# Reading an antibody interface with PurS

The target is phosphoribosylformylglycinamidine synthase subunit PurS, from a candidate division WOR-3 bacterium.

Target sequence: MPDFRVSVIVRMREDLPEPQGMALEKVLKRLGYDKIREIRVGKVIEFNASGESKEEVKKVVENLAKSIFSNPVIEDFEIRIEEQ

Starting Fv, with heavy (HC) and light (LC) chains each numbered sequentially: VH: EVQLQESGPSLVKPSQTLSLTCSVTGDSVTKRLWSWIRKFPGNKLEYMGYILKDGFTIYHPSLKSRISITRDTSKNQYYLQLNSVTTEDTATYYCASENSFVWGAGTTVTVSS VL: DIVLTQSPATLSVTPGDSVSLSCRASQSVSYFLHWYQQKSHESPRLLIKYANQSASGIPSRFSGSGSGTDFTLSINSVETEDFGMYFCQQIYHRPQTFGGGTKLEIK

All structures and binding outcomes here are computed predictions, not measurements.

## The LC CDR3 loop

The first variant has glycine in place of LC Tyr92 and serine in place of LC Arg94. Tyr92 packs against target Ile74 and hydrogen-bonds through its backbone to Asn71, while Arg94 bonds to the target backbone at Lys66, Ser67, Ile68 and Ser70. Would discarding this variant mean missing a better binder?

Yes, it is predicted to bind better and becomes the reference. Gly92 keeps the backbone bond, Ser94 makes no lasting contact, and LC Ile91 shifts from target Ile74 to Val73. The lost contacts do not explain the gain.

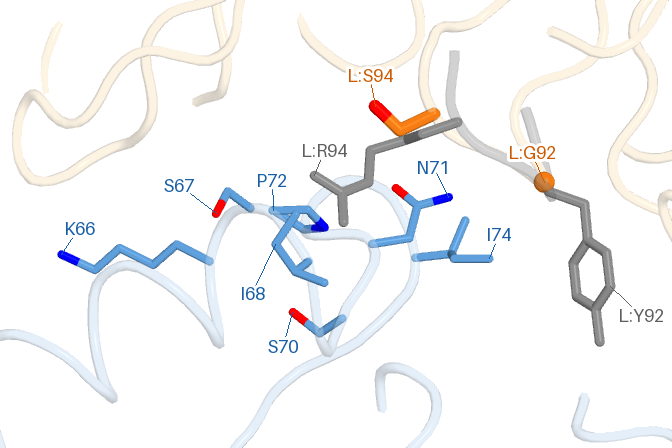
Glycine at LC 92 and serine at LC 94 near target Lys66, Ser67, Asn71 and Ile74, with old side chains gray, new ones orange and target residues blue. Throughout, dashed lines are the polar contacts of just the one model drawn; the text follows the consensus of the predictions, so the two can differ.

## HC CDR2 and the light chain contacts

HC Phe56 lies against target Asn63, Lys66 and Ser67, and LC Ile91 touches Val73 while its backbone bonds to Asn71. Does arginine in place of Phe56, with threonine in place of Ile91, weaken or strengthen binding?

It weakens predicted binding sharply, and no reliable complex emerges. Both positions lose hydrophobic surface, and arginine may be repelled by target Lys66.

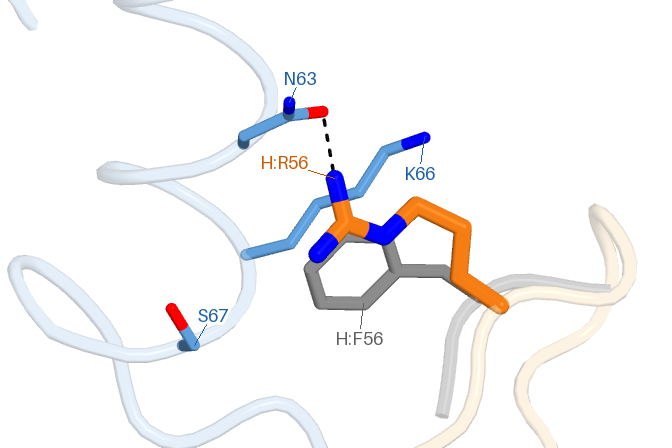
Arginine at HC 56, with target Asn63, Lys66 and Ser67.

HC Ile58 only grazes target Lys66 and Ser67. LC Tyr31 packs against target Pro17 and Pro19 and hydrogen-bonds to the Pro17 backbone. With asparagine in place of Ile58 and tryptophan in place of Tyr31, would the variant bind better or worse than the reference?

Much worse, by prediction. Asn58 gains a bond to the target Lys66 backbone, but Trp31 retains only Pro19. Despite added packing elsewhere, losing Pro17 may be costly, as may HC Arg32 coming close to the like-charged target Arg13.

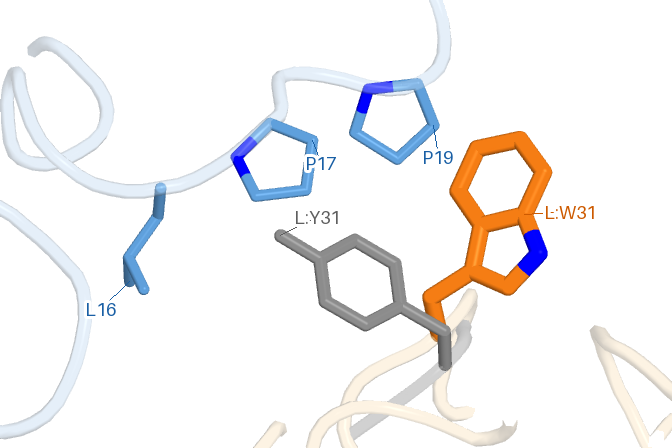
Tryptophan at LC 31, with target Leu16, Pro17 and Pro19.

Next come asparagine in place of HC Phe56 and glutamate in place of LC Tyr31, replacing the rings on the target's Asn63–Ser67 helix and its two prolines. Would skipping this pair cost us a better binder?

No, predicted binding falls steeply, leaving no dependable pose. Smaller polar side chains probably cannot cover these surfaces as the rings do.

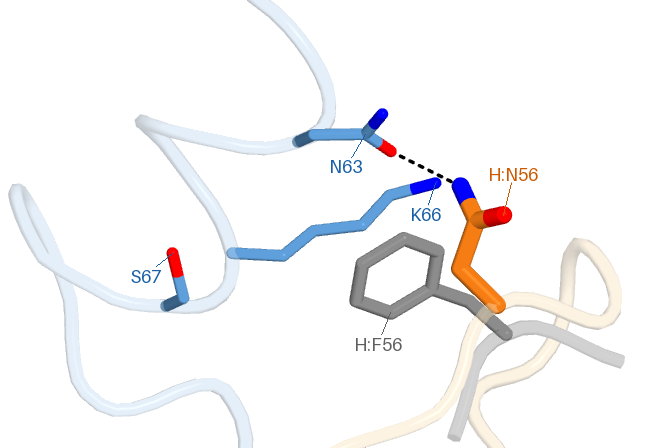
Asparagine at HC 56, with target Asn63, Lys66 and Ser67.

## Around target Arg13, Val73 and Ile74

In the reference, HC Glu98 forms a salt bridge with target Arg13, and LC Ile91 rests on Val73. Does tyrosine in place of Glu98, with valine in place of Ile91, strengthen or weaken binding?

It weakens binding greatly in the prediction. Tyr98 hydrogen-bonds to target Arg13 but offers no opposing charge. The shorter Val91 keeps its backbone bond to Asn71 but loses Val73. Either loss could contribute.

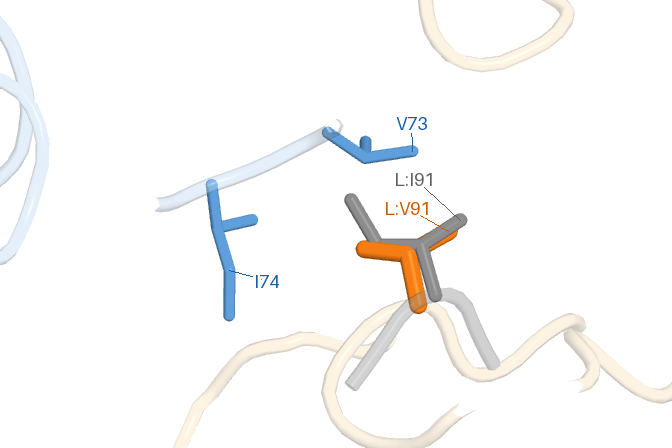
Valine at LC 91, with target Val73 and Ile74.

HC Tyr50 packs on target Val73, and LC Phe32 on Met12 and Ile74. Would glutamine in place of Tyr50 and tryptophan in place of Phe32 do better or worse than the reference?

The pair is predicted to do far worse. Trp32 keeps both partners, whereas Gln50 only brushes target Pro72 and Val73. Poorer cover of Val73 is a likely cause, though the bulkier tryptophan may also matter.

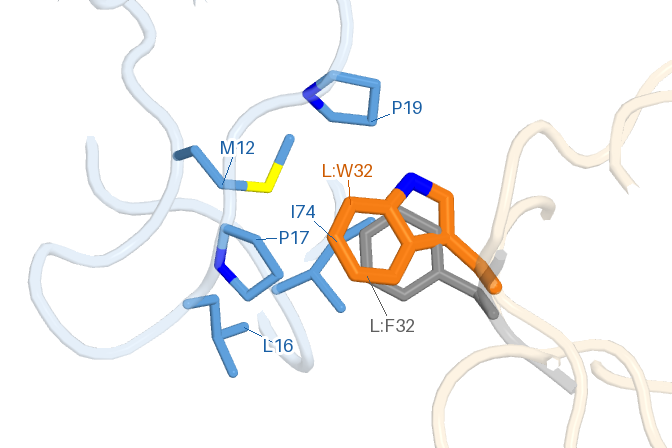
Tryptophan at LC 32, with target Met12, Leu16, Pro19 and Ile74.

Two marginal contacts change next, with tryptophan in place of HC Ile58, which skims target Lys66 and Ser67, and glutamine in place of HC Asn99, which skims Arg13 and Val73. Would setting this variant aside overlook an improvement?

No, predicted binding declines. Neither new residue holds a steady contact, so extra size seems to buy nothing here.

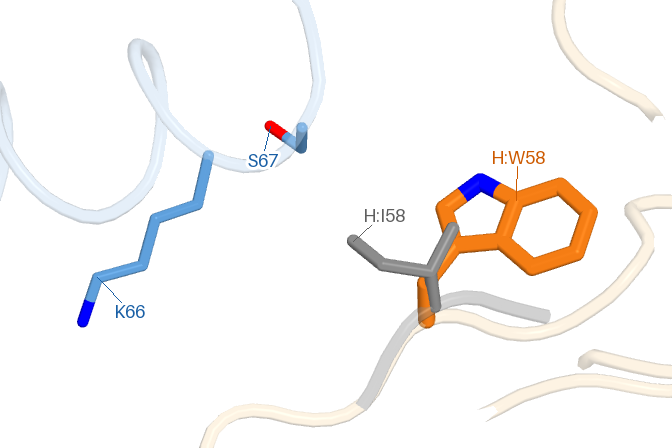
Tryptophan at HC 58, with target Lys66 and Ser67.

LC Ile91 and LC Gly92 both bond to target Asn71 through their backbones, and Ile91 also touches Val73. Does phenylalanine in place of Ile91, with lysine in place of Gly92, weaken or strengthen binding?

It strengthens predicted binding, and this variant becomes the reference. Both backbone bonds survive, and Phe91 packs against target Ile74. The ring plausibly suits that hydrophobic side chain, but Lys92 may contribute too, even without a new contact.

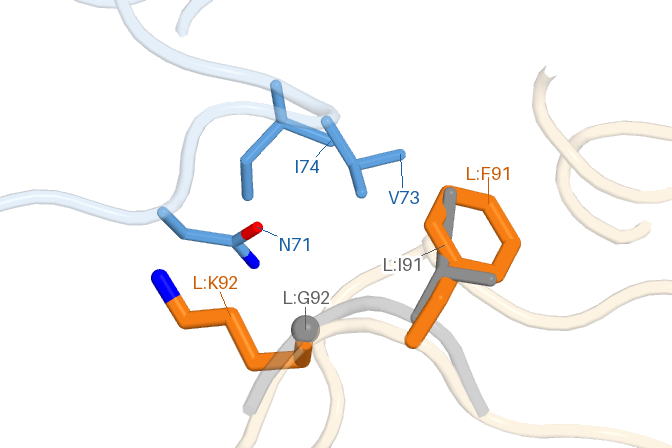
Phenylalanine at LC 91 and lysine at LC 92, with target Asn71, Val73 and Ile74.

## The target's Lys66 helix and proline patch

HC Asp54 forms a salt bridge with target Lys66, while LC Phe91 now covers Ile74. Would serine in place of Asp54 and methionine in place of Phe91 bind better or worse than the reference?

Far worse, according to the prediction, which finds no convincing pose. Serine removes a charge pair and methionine trades a rigid ring for a flexible chain, so either could be responsible.

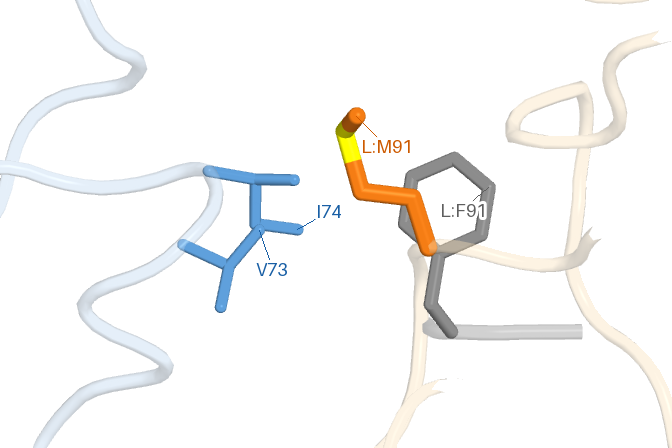
Methionine at LC 91, with target Val73 and Ile74.

Now consider proline in place of HC Phe56, the ring on the target helix, and histidine in place of LC Tyr31, the ring on target Pro17 and Pro19. Would dropping this variant forfeit a better binder?

No, predicted binding is much poorer and the pose is uncertain. Proline may distort the HC loop, and histidine probably lacks tyrosine's reach toward the target backbone.

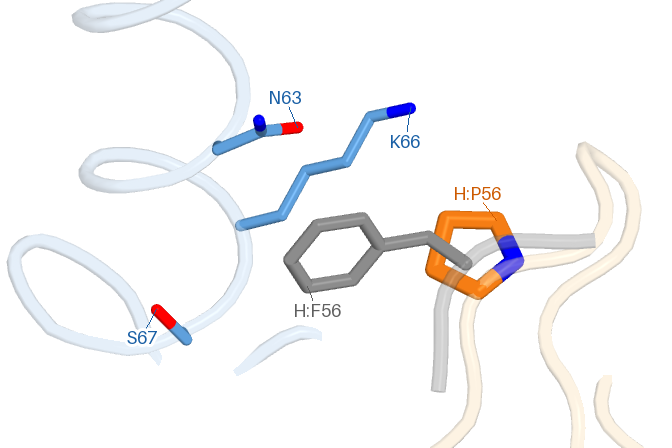
Proline at HC 56, with target Asn63, Lys66 and Ser67.

Another variant has arginine in place of LC Tyr31 and leucine in place of LC Phe91, changing the contacts with the target's prolines and Ile74. Does this strengthen or weaken binding?

It weakens predicted binding severely, with no trustworthy placement on the target. Both nonpolar patches lose an aromatic partner, which may explain the drop.

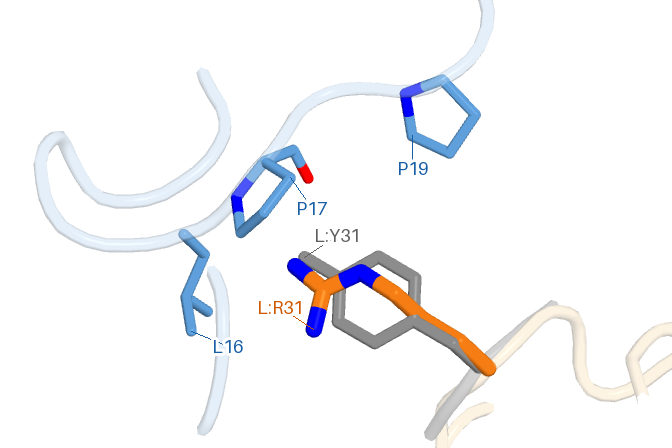
Arginine at LC 31, laid onto the earlier design's pose, with target Leu16, Pro17 and Pro19.

Tyrosine in place of HC Phe56 adds a hydroxyl to the ring beside target Lys66, and aspartate in place of LC Tyr31 puts a charge where the ring meets Pro17 and Pro19. Would this variant bind better or worse than the reference?

It is predicted to bind much worse, without a well-defined pose. The short, charged aspartate is the likelier cause, although the milder HC change is never tested alone.

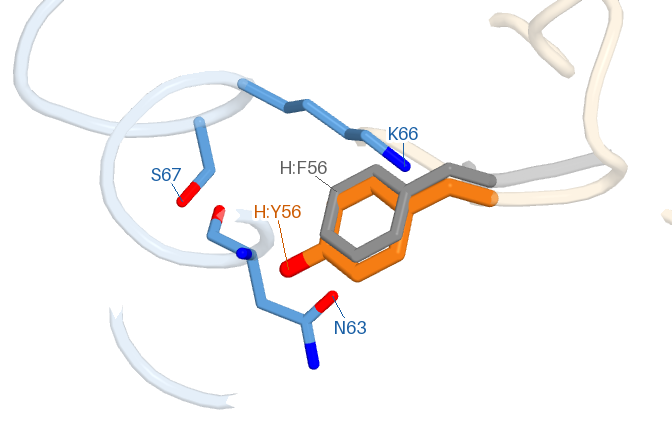
Tyrosine at HC 56, laid onto the earlier design's pose, with target Asn63, Lys66 and Ser67.

## HC Tyr50 and target Val73

HC Tyr50 rests on target Val73, and LC Lys92 bonds to Asn71 through its backbone. Would passing over phenylalanine in place of Tyr50, with serine in place of Lys92, mean missing a better binder?

No, predicted binding goes down. Ser92 keeps the backbone bond, but Phe50 packs on target Pro72 instead of Val73, and HC Ile58 takes over the Ser67 contact from HC Phe56. The hydroxyl may help position the ring, though losing the lysine could also count.

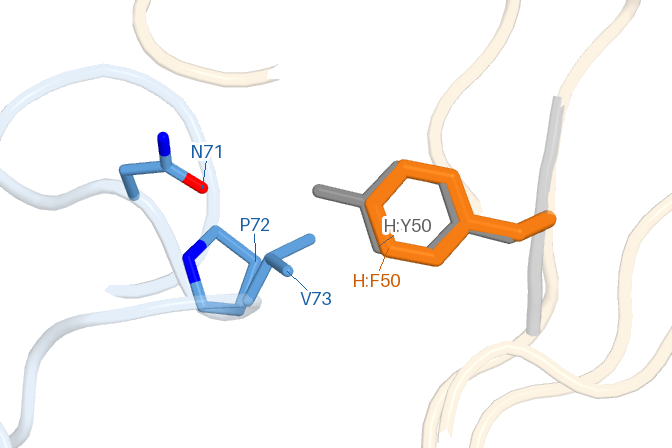
Phenylalanine at HC 50, with target Asn71, Pro72 and Val73.

Serine in place of HC Tyr50 removes the ring on target Val73, and valine in place of LC Ser30 alters a faint contact with Pro19. Does the pair weaken or strengthen binding?

It weakens predicted binding considerably. Val30 still only brushes target Pro19, while Ser50 makes no stable contact. Uncovering Val73 seems the likelier reason.

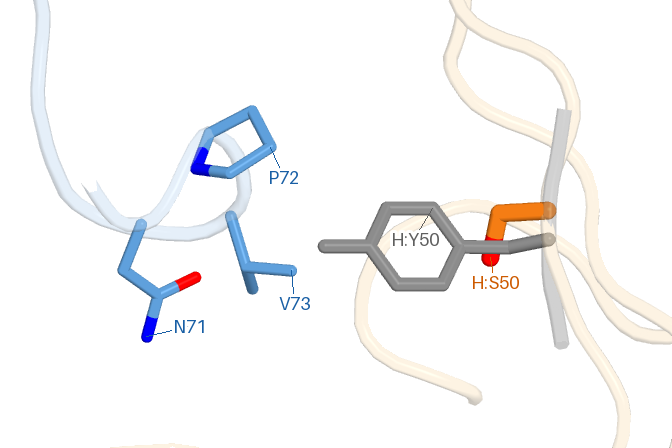
Serine at HC 50, with target Asn71, Pro72 and Val73.

Leucine in place of HC Tyr50 and valine in place of LC Tyr31 put aliphatic groups where rings meet target Val73 and the prolines. Would this bind better or worse than the reference?

Worse, in the prediction. Leu50 merely grazes target Pro72 and Val73, and Val31 keeps Pro19 but loses Pro17. The salt bridge from HC Glu98 to target Arg13 also disappears. Hydrophobicity alone apparently cannot replace tyrosine's shape and hydroxyl.

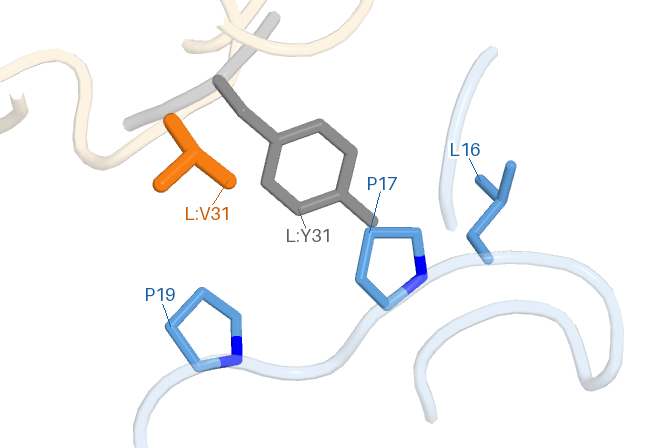
Valine at LC 31, with target Leu16, Pro17 and Pro19.

## What PurS wants from a binder

The best design carries LC Phe91, Lys92 and Ser94. It is predicted to bind better than the start, with moderate confidence in its modelled interface.

Final sequence: VH: EVQLQESGPSLVKPSQTLSLTCSVTGDSVTKRLWSWIRKFPGNKLEYMGYILKDGFTIYHPSLKSRISITRDTSKNQYYLQLNSVTTEDTATYYCASENSFVWGAGTTVTVSS VL: DIVLTQSPATLSVTPGDSVSLSCRASQSVSYFLHWYQQKSHESPRLLIKYANQSASGIPSRFSGSGSGTDFTLSINSVETEDFGMYFCQQFKHSPQTFGGGTKLEIK

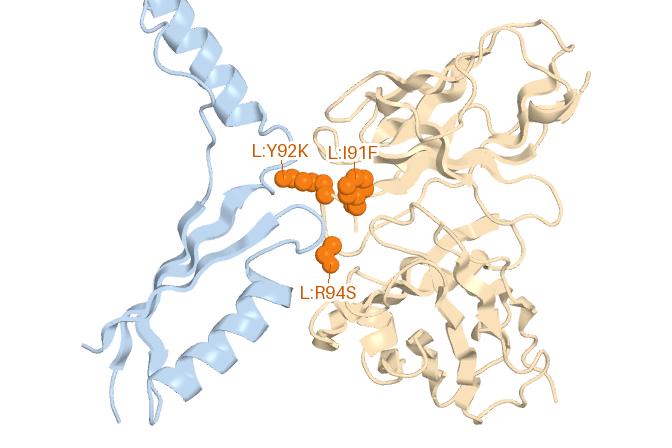
The final complex, with the target pale blue, the binder pale orange and side chains that differ from the start as orange spheres.

The predictions favor aromatic cover of the target's nonpolar surfaces: HC Tyr50 on Val73, LC Phe91 on Ile74, LC Phe32 on Met12 and Ile74, and LC Tyr31 on Pro17 and Pro19, with its hydrogen bond intact. HC Phe56 covers the target helix, while HC Leu52 and Ile58 meet Pro72, and LC Tyr50 meets Leu16.

They also favor acidic partners for target Lys66 and Arg13, supplied by HC Asp54 and Glu98, and backbone bonds from LC 91 and 92 to target Asn71. Arginine at LC 94 appears dispensable.

The predictions argue against removing those acids, enlarging the marginal contacts at HC 58 and 99, or replacing the rings at HC 50, HC 56 and LC 31, even with other aromatics. Because every variant pairs two changes, each preference for a single position remains an inference.